Interviewer: A cysteine sits in a target loop, just after a glycine and a serine, right where the binder lands. The protein is the probable chemoreceptor glutamine deamidase CheD from Bacteriovorax, and the binder is a 91-residue minibinder.

The target sequence is: MNENILCLNIGELIVTGDDVVISTTLGSCVSVCLYSSSKKTVGIIHYALPCFLENSEEGDDLRYGDRAIPILIEEMVKATKEPVTGLKAKIVGGANCFIRDSKGGLDDIGERNIEMAKKILKQFRIEIVGEHTGGDVGRKVLYYGLEGRLQVASLTKLE

The starting binder is: MSEEELLRIGRETLGKVSPEKAERFVELMERVFGAEDDPELVDEARELFELAVEAAENEGDRDKALLFANDIEHKYLQVAFAKGPNPSSKN

Folding the sequences together gives this model.
Amino acid sequence: MNENILCLNIGELIVTGDDVVISTTLGSCVSVCLYSSSKKTVGIIHYALPCFLENSEEGDDLRYGDRAIPILIEEMVKATKEPVTGLKAKIVGGANCFIRDSKGGLDDIGERNIEMAKKILKQFRIEIVGEHTGGDVGRKVLYYGLEGRLQVASLTKLE
Amino acid sequence: MSEEELLRIGRETLGKVSPEKAERFVELMERVFGAEDDPELVDEARELFELAVEAAENEGDRDKALLFANDIEHKYLQVAFAKGPNPSSKN
């Protein structure tokens, strides 16, 4: 098996028909993973916050779910030449890594990120076929090109 | 967000609460971000993230606070998984 691993960081998007593995780590951030089986094409985004309008200063669109997810969908449609309804989605991440007993206003951003993903995917009528979301520990993710297969490891506990 | 900006936000915000925590934050930023995902730094990376959360709770600009904390969280997890398991489990 070839070792073509692409690292995906916060605010980055990858769409590819190549036989590669896309790796990322997720705490409260979420990745939306799109797949077209007919074109063997995958797309993935790693966003940090749900809503751009609250943070619209510098056009860093891909850090915000409400901007990043439509952009990912558009890039998938452009790459595959297929309608959005031919795409399947998986959602991963959205842990509550910031939870303290403080009411300091950091909110459950992980949950809000998950809700934004589901909202937008539903609006585009894209079927969600898998979820590995929530909880209180971070995740390492491998997303396989060509197959649209997702492997997830959770940070089992603090050592 | 750039490492330079992460340093500024953490130093300024923690400095208002505890100059000692601000100094520790700067030290940890240099060690953790100055190394390639070194698994021997996982405890330091966790401490850095905990300081980042504290700084974020004291940052008046909520969106800036969340972006700041998320960037440091991402780095912490990169370090934590450099030591920990790869996704080869049946999940």
């Amino acid at each position: 098996m070839n070792e073509n691993i692409l690292c995906l960081n916060i605010g980055e998007l990858i769409v590819t028909g190549d036989d590669v593995v896309i790796s990322t780590t997720l705490g409260s951030c979420v990745s939306v993973c799109l797949y077209s089986s007919s074109k063997k094409t995958v797309g993935i985004i790693h966003y940090a916050l749900p809503c751009f309008l609250e943070n619209s200063e510098e056009g860093d669109d891909l850090r915000y779910g409400d901007r990043a997810i439509p952009i990912l969908i558009e890039e998938m449609v452009k790459a595959t030449k297929e309608p959005v309804t031919g795409l399947k989605a998986k959602i991963v991440g959205g842990a509550n890594c910031f939870i303290r007993d403080s009411k300091g206003g950091l909110d459950d951003i992980g949950e809000r990120n998950i809700e934004m993903a589901k909202k937008i995917l539903k609006q585009f009528r894209i079927e969600i076929v898998g979820e590995h979301t929530g909880g209180d520990v971070g995740r390492k993710v491998l997303y396989y090109g060509l197959e649209g297969r997702l492997q997830v490891a959770s940070l089992t506990k603090l050592e | 967000m750039s490492e330079e900006e992460l340093l500024r936000i953490g130093r300024e915000t923690l400095g208002k609460v505890s100059p000692e925590k601000a100094e520790r934050f700067v030290e940890l930023m240099e060690r953790v971000f100055g190394a390639e995902d070194d698994p021997e730094l996982v405890d330091e990376a966790r401490e850095l993230f905990e300081l980042a959360v504290e700084a974020a709770e004291n940052e008046g600009d909520r969106d800036k606070a969340l972006l700041f904390a998320n960037d440091i969280e991402h780095k912490y997890l990169q370090v934590a998984f450099a030591k920990g398991p790869n996704p080869s489990s049946k999940n």

How do they meet?

Designer: Mostly through the binder's fourth helix, which passes that cysteine, Cys29, and reaches the target's strands. The third helix and the following loop lie near the target's Phe98 and Leu106. All structures and shifts in binding here come from computation, not measurement.

Interviewer: The first trial pairs p.His74Lys with p.Pro87Tyr. What happens?

Designer: The pair is predicted to be deleterious. His74, on the fourth helix, hydrogen-bonds to the target's Asn9 and Thr25, whereas lysine keeps only the packing against Ile10. Tyr87 retains proline's contacts, so the histidine's lost bonds are the likelier cause, though neither change is isolated. The starting design remains the current lead.

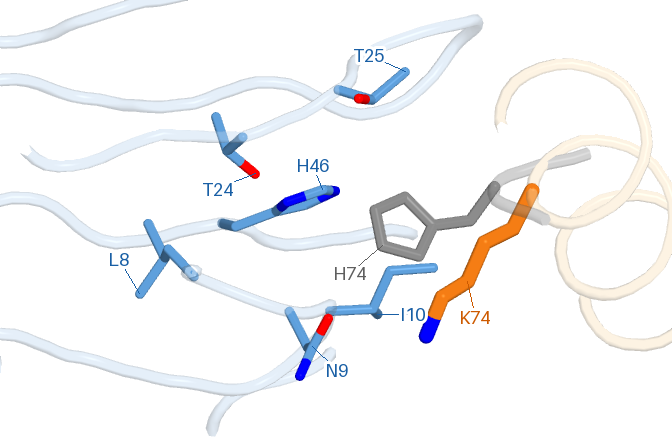
The p.His74Lys change near Asn9, Ile10 and Thr25, with the old side chain gray, the new one orange and target residues blue. These views use one predicted model apiece and draw its polar contacts as dashes; the description keeps to bonds found in a majority of the models.

Interviewer: What about p.Arg62Ile with p.Glu73Gln?

Designer: Together they are predicted to be neutral, and are not kept. Loop residue 62 gives up a hydrogen bond to the target's Gly105 but escapes the like charge of its Arg112. On the fourth helix, Gln73 loses glutamate's bonds to the target's Ser28 and rests against Cys97. A gain and a loss may be cancelling.

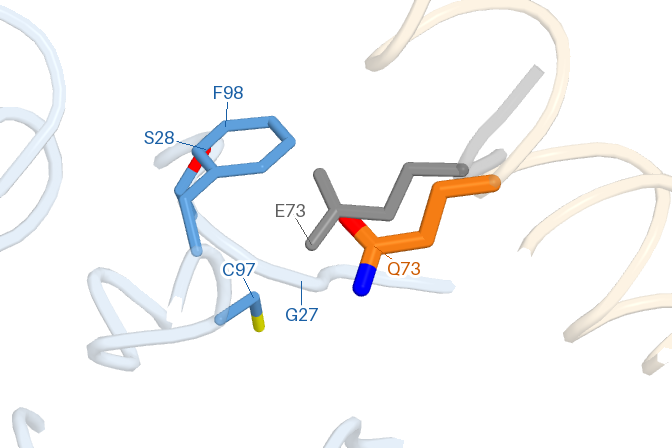
The p.Glu73Gln change beside the target's Gly27, Ser28, Cys97 and Phe98.

Interviewer: And p.Pro87Gln alone?

Designer: Predicted affinity holds about level, so the current lead stands. Pro87, in the binder's tail, lies against the target's Leu142 and Gln151 through Ala153, while glutamine finds no lasting partner. Those contacts appear dispensable.

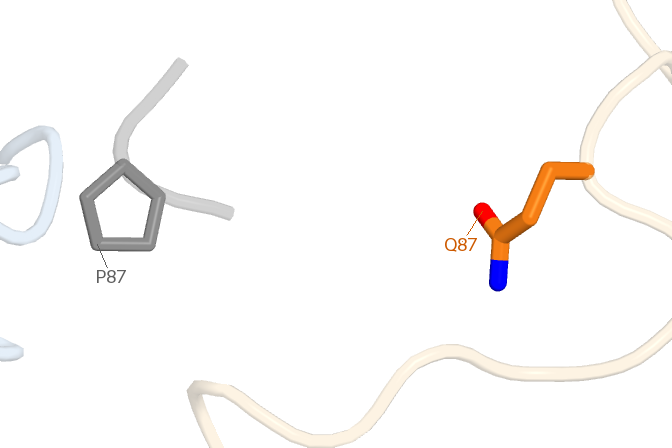
The p.Pro87Gln change, with the old binder laid onto the new pose and no target residue near enough to draw.

Interviewer: How do p.Met1Leu and p.Leu77Pro fare?

Designer: That variant is expected to be a much weaker binder. Either residue at position 1 only grazes the target. Leu77 nestles against the target's Thr25, Leu26 and Gly138; proline keeps Thr25 and picks up Leu155, but the binder shifts and positions 73, 74 and 78 lose hydrogen bonds. Proline lacks the backbone hydrogen a helix needs, making it the probable culprit.

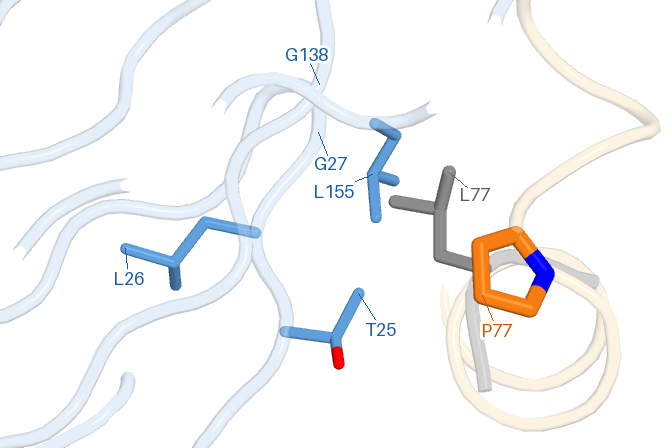
The p.Leu77Pro change among the target's Thr25, Leu26, Gly138 and Leu155.

Interviewer: What does p.Arg62Asn do?

Designer: Predicted affinity rises, and this becomes the current lead. Asparagine makes no stable target contact, surrendering the bond to Gly105, but it removes a positive charge near the target's Arg112. The binder's Val53 and Asp63 also gain packing on Phe98 and Leu49, respectively. Charge relief may help, as may resettling of the loop.

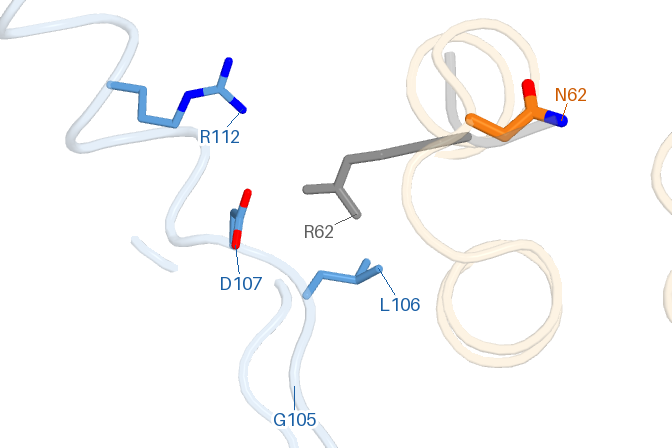
The p.Arg62Asn change near the target's Gly105, Leu106, Asp107 and Arg112.

Interviewer: Next come p.Asp61His and p.Phe81Val.

Designer: The combination is predicted to be highly damaging. In the loop, His61 replaces a like-charge encounter with the target's Asp107 by a hydrogen bond, which looks helpful. But Phe81, on the fourth helix, spreads across the target's Gly138, Arg139, Lys140, Ser154 and Leu155, and valine reaches only Lys140 and Leu155. I suspect that lost coverage dominates.

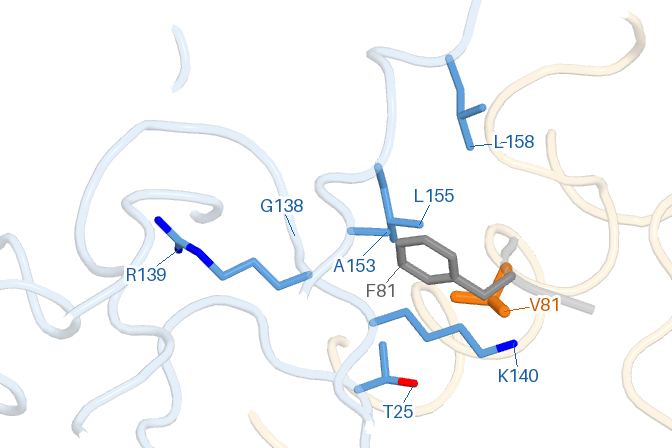
The p.Phe81Val change against the target's Gly138, Arg139, Lys140 and Leu155.

Interviewer: What follows from p.Ala56Arg, on the third helix?

Designer: It is predicted to bind worse. Alanine just brushes the target's Leu106. Arginine reaches Phe98, but the binder's Glu57 and Leu66 lose their hold on Leu106. A long, charged chain seems to disturb this hydrophobic corner.

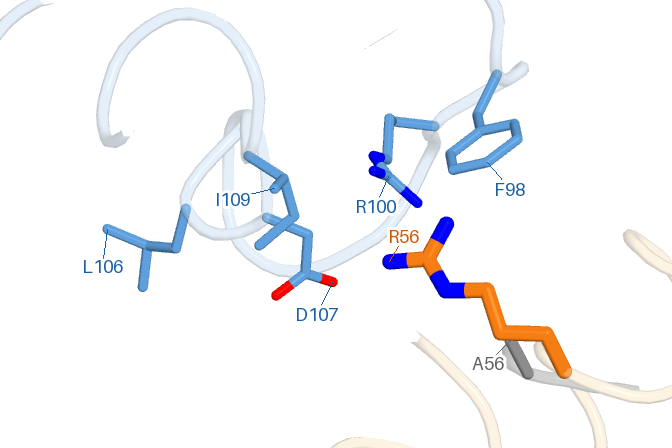
The p.Ala56Arg change near the target's Phe98, Arg100 and Leu106.

Interviewer: And p.Glu73Phe?

Designer: Predicted affinity falls sharply. Glutamate hydrogen-bonds to both the side chain and backbone of the target's Ser28. Phenylalanine lies against Gly27 and Cys97 but cannot make those bonds, and the third helix loses several contacts. Glutamine also lost the bonds in a pair that came out level, so the ring's bulk probably adds to the cost.

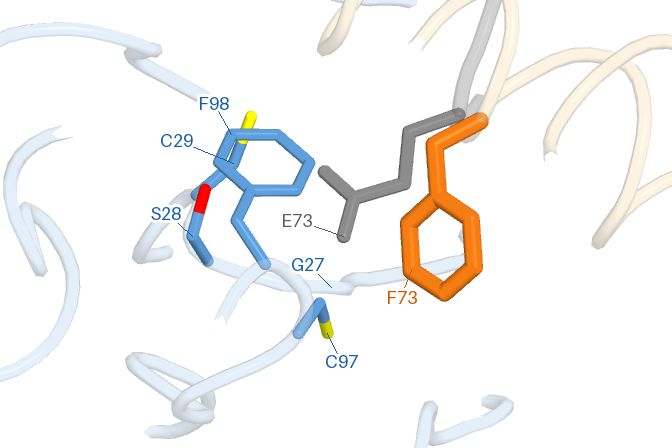
The p.Glu73Phe change beside the target's Gly27, Ser28 and Cys97.

Interviewer: Does reversing a charge with p.Asp61Arg matter?

Designer: It is predicted to be deleterious. Aspartate sits near the target's negative Asp107, yet arginine forms no salt bridge there and only skims Phe98, Asp107 and Ile109. The binder's Glu57 and Leu66 again let go of Leu106, which may outweigh any relief from repulsion.

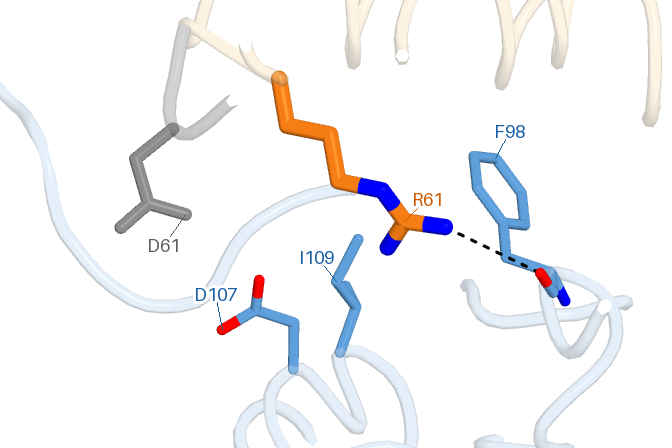
The p.Asp61Arg change near the target's Phe98, Asp107 and Ile109.

Interviewer: What about p.Phe81Ile?

Designer: A far weaker binder is expected. Isoleucine touches the target's Thr25, Lys140 and Leu155 but abandons Gly138, Arg139 and Ser154, and the binder's His74 loses its bond to the Thr25 backbone. Being hydrophobic is apparently not enough; a flat ring covers surface that a short, branched chain cannot.

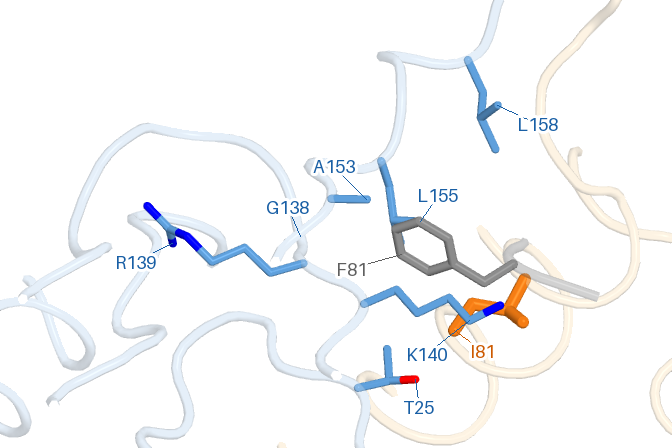
The p.Phe81Ile change among the target's Thr25, Gly138, Lys140 and Leu155.

Interviewer: Suppose p.Glu57Met accompanies p.Glu73Phe.

Designer: The result is predicted to bind much worse. On the third helix, position 57 trades the target's Leu106 for Gly104 and Gly105. Phe73 packs against Gly27, Cys97 and Phe98, again without bonds to Ser28. Methionine offers no rescue, and its own effect is unclear.

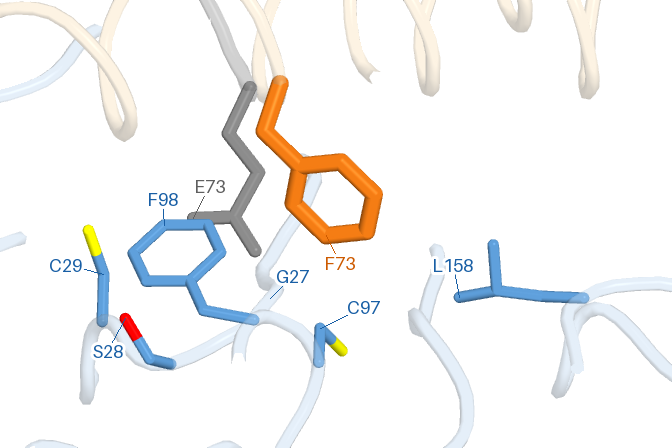
The p.Glu73Phe change near the target's Ser28, Cys97 and Phe98.

Interviewer: How does p.Asp63Phe turn out?

Designer: Predicted affinity drops. Asp63, at the start of the fourth helix, tucks against the target's Leu49 and Leu53. The ring keeps Leu53 but leaves Leu49 for the polar Asn55 and Ser56, plausibly a poor exchange. Aspartate also generally suits a helix's first turn.

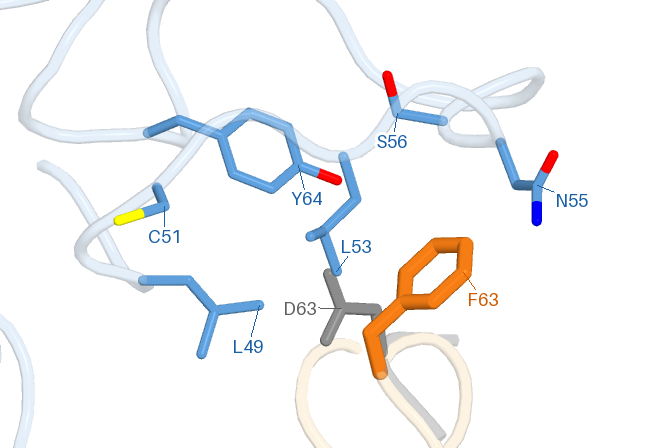
The p.Asp63Phe change beside the target's Leu49, Leu53, Asn55 and Ser56.

Interviewer: And p.Asp61Glu?

Designer: It is predicted to be tolerated, with no clear gain, and is not carried forward. Glutamate no longer sits close to the target's Asp107, but it merely brushes Gly105. The binder's Asp63 gains a hydrogen bond to Tyr64. Easing that repulsion seems insufficient by itself.

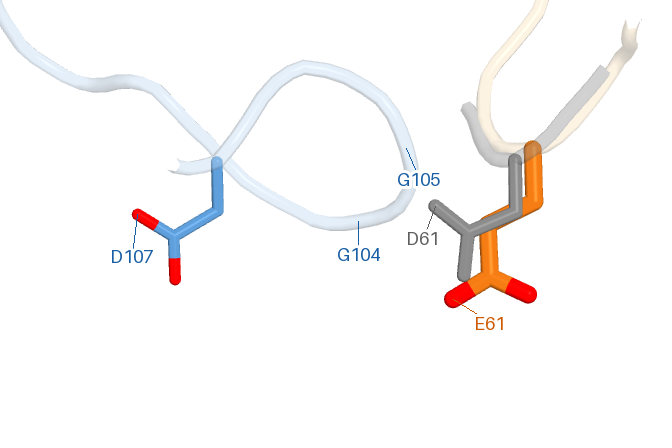
The p.Asp61Glu change near the target's Gly104, Gly105 and Asp107.

Interviewer: What comes of p.Gly60Met with p.Phe81Asp?

Designer: They are predicted to be strongly deleterious. Loop residue 60 goes from grazing the target's Leu106 to packing against Gly105. Asp81 forms a salt bridge with the target's Lys140 but loses Gly138, Arg139 and Ser154, as valine and isoleucine do. The charge pair seems no substitute for the ring, although losing a flexible glycine could also hurt.

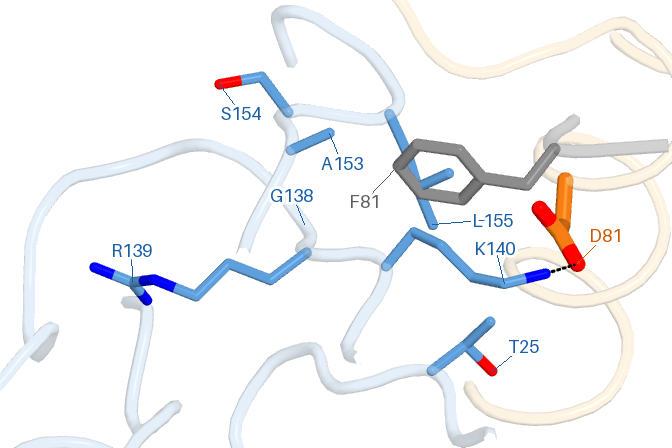
The p.Phe81Asp change against the target's Gly138, Arg139, Lys140 and Ser154.

Interviewer: What about p.Asp61Phe with p.Asn70Gln?

Designer: This pair is predicted to be advantageous and becomes the current lead, retaining Asn62. Phe61 replaces the charge near the target's Asp107 with packing on Phe98 and Leu106, a natural hydrophobic match. On the fourth helix, Gln70 preserves asparagine's bonds to Ser28 and the Ala48 backbone and its contact with Cys29, while also reaching Phe98. Some third-helix contacts disappear. Either change, or both, could supply the gain.

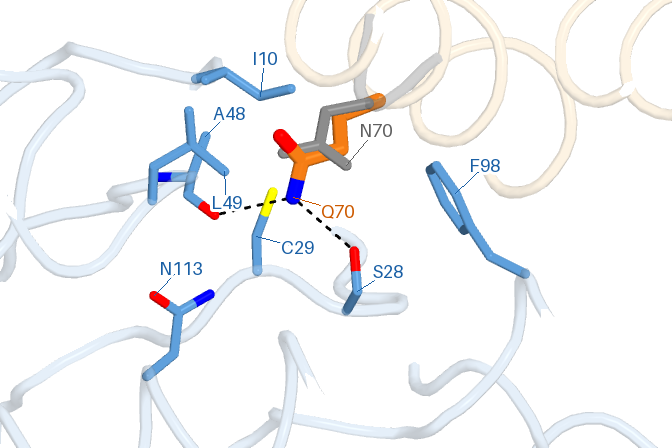
The p.Asn70Gln change among the target's Ser28, Cys29, Ala48 and Phe98.

Interviewer: And p.Gln78Asn?

Designer: It is predicted to be beneficial, and is kept. In the current lead, Gln78 on the fourth helix hardly meets the target's Asn9 and Thr25. Asparagine hydrogen-bonds to Thr25, so the shorter chain appears to place its amide better.

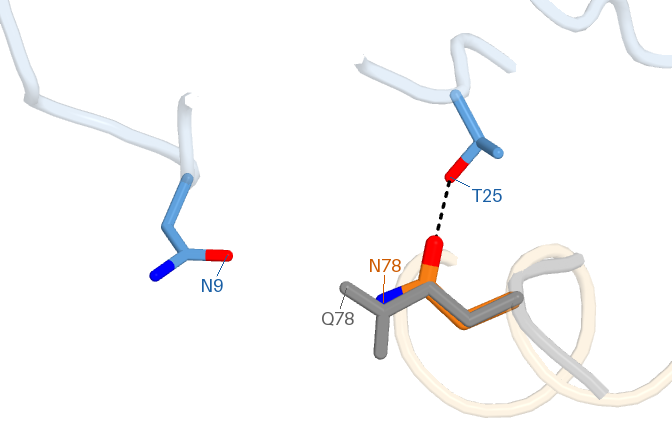
The p.Gln78Asn change beside the target's Asn9 and Thr25.

Interviewer: Which design comes out best overall?

Designer: The one carrying p.Asp61Phe, p.Arg62Asn, p.Asn70Gln and p.Gln78Asn. It is predicted to bind far better than the start, with a confidently modelled interface.

Its sequence is: MSEEELLRIGRETLGKVSPEKAERFVELMERVFGAEDDPELVDEARELFELAVEAAENEGFNDKALLFAQDIEHKYLNVAFAKGPNPSSKN

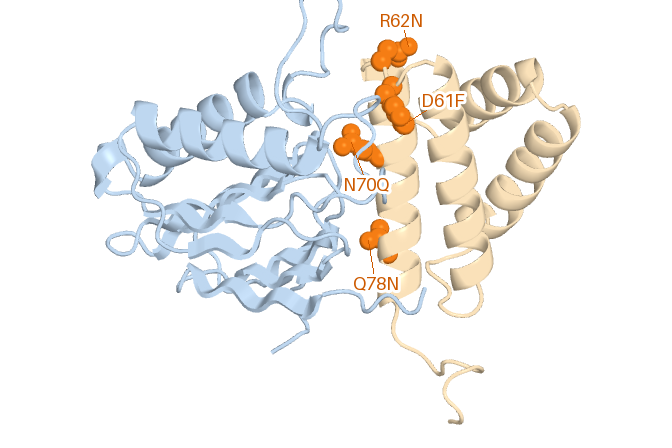
The final complex, with the target pale blue, the binder pale orange and side chains that differ from the start as orange spheres.

Interviewer: So what does this target want from a binder?

Designer: The predictions favor a fourth helix with a polar middle and hydrophobic flanks. In the middle, they favor an amide at 70 and glutamate at 73 for the target's Ser28, histidine at 74 for Asn9 and Thr25, and asparagine at 78 for Thr25. The binder's Asp71 pairs with the target's Arg63 in the model, though no trial changes it.

On one flank, Leu77 and especially the ring of Phe81 cover the surface around the target's Gly138. On the other, Phe49, Phe61, Leu66 and Ala69 gather around the target's Phe98, while Leu66 and Leu67 meet its Leu49. Pro87 appears optional.

The predictions argue against arginine at 56, 61 or 62, phenylalanine at 63 or 73, smaller side chains at 81, and probably proline within the binding helix.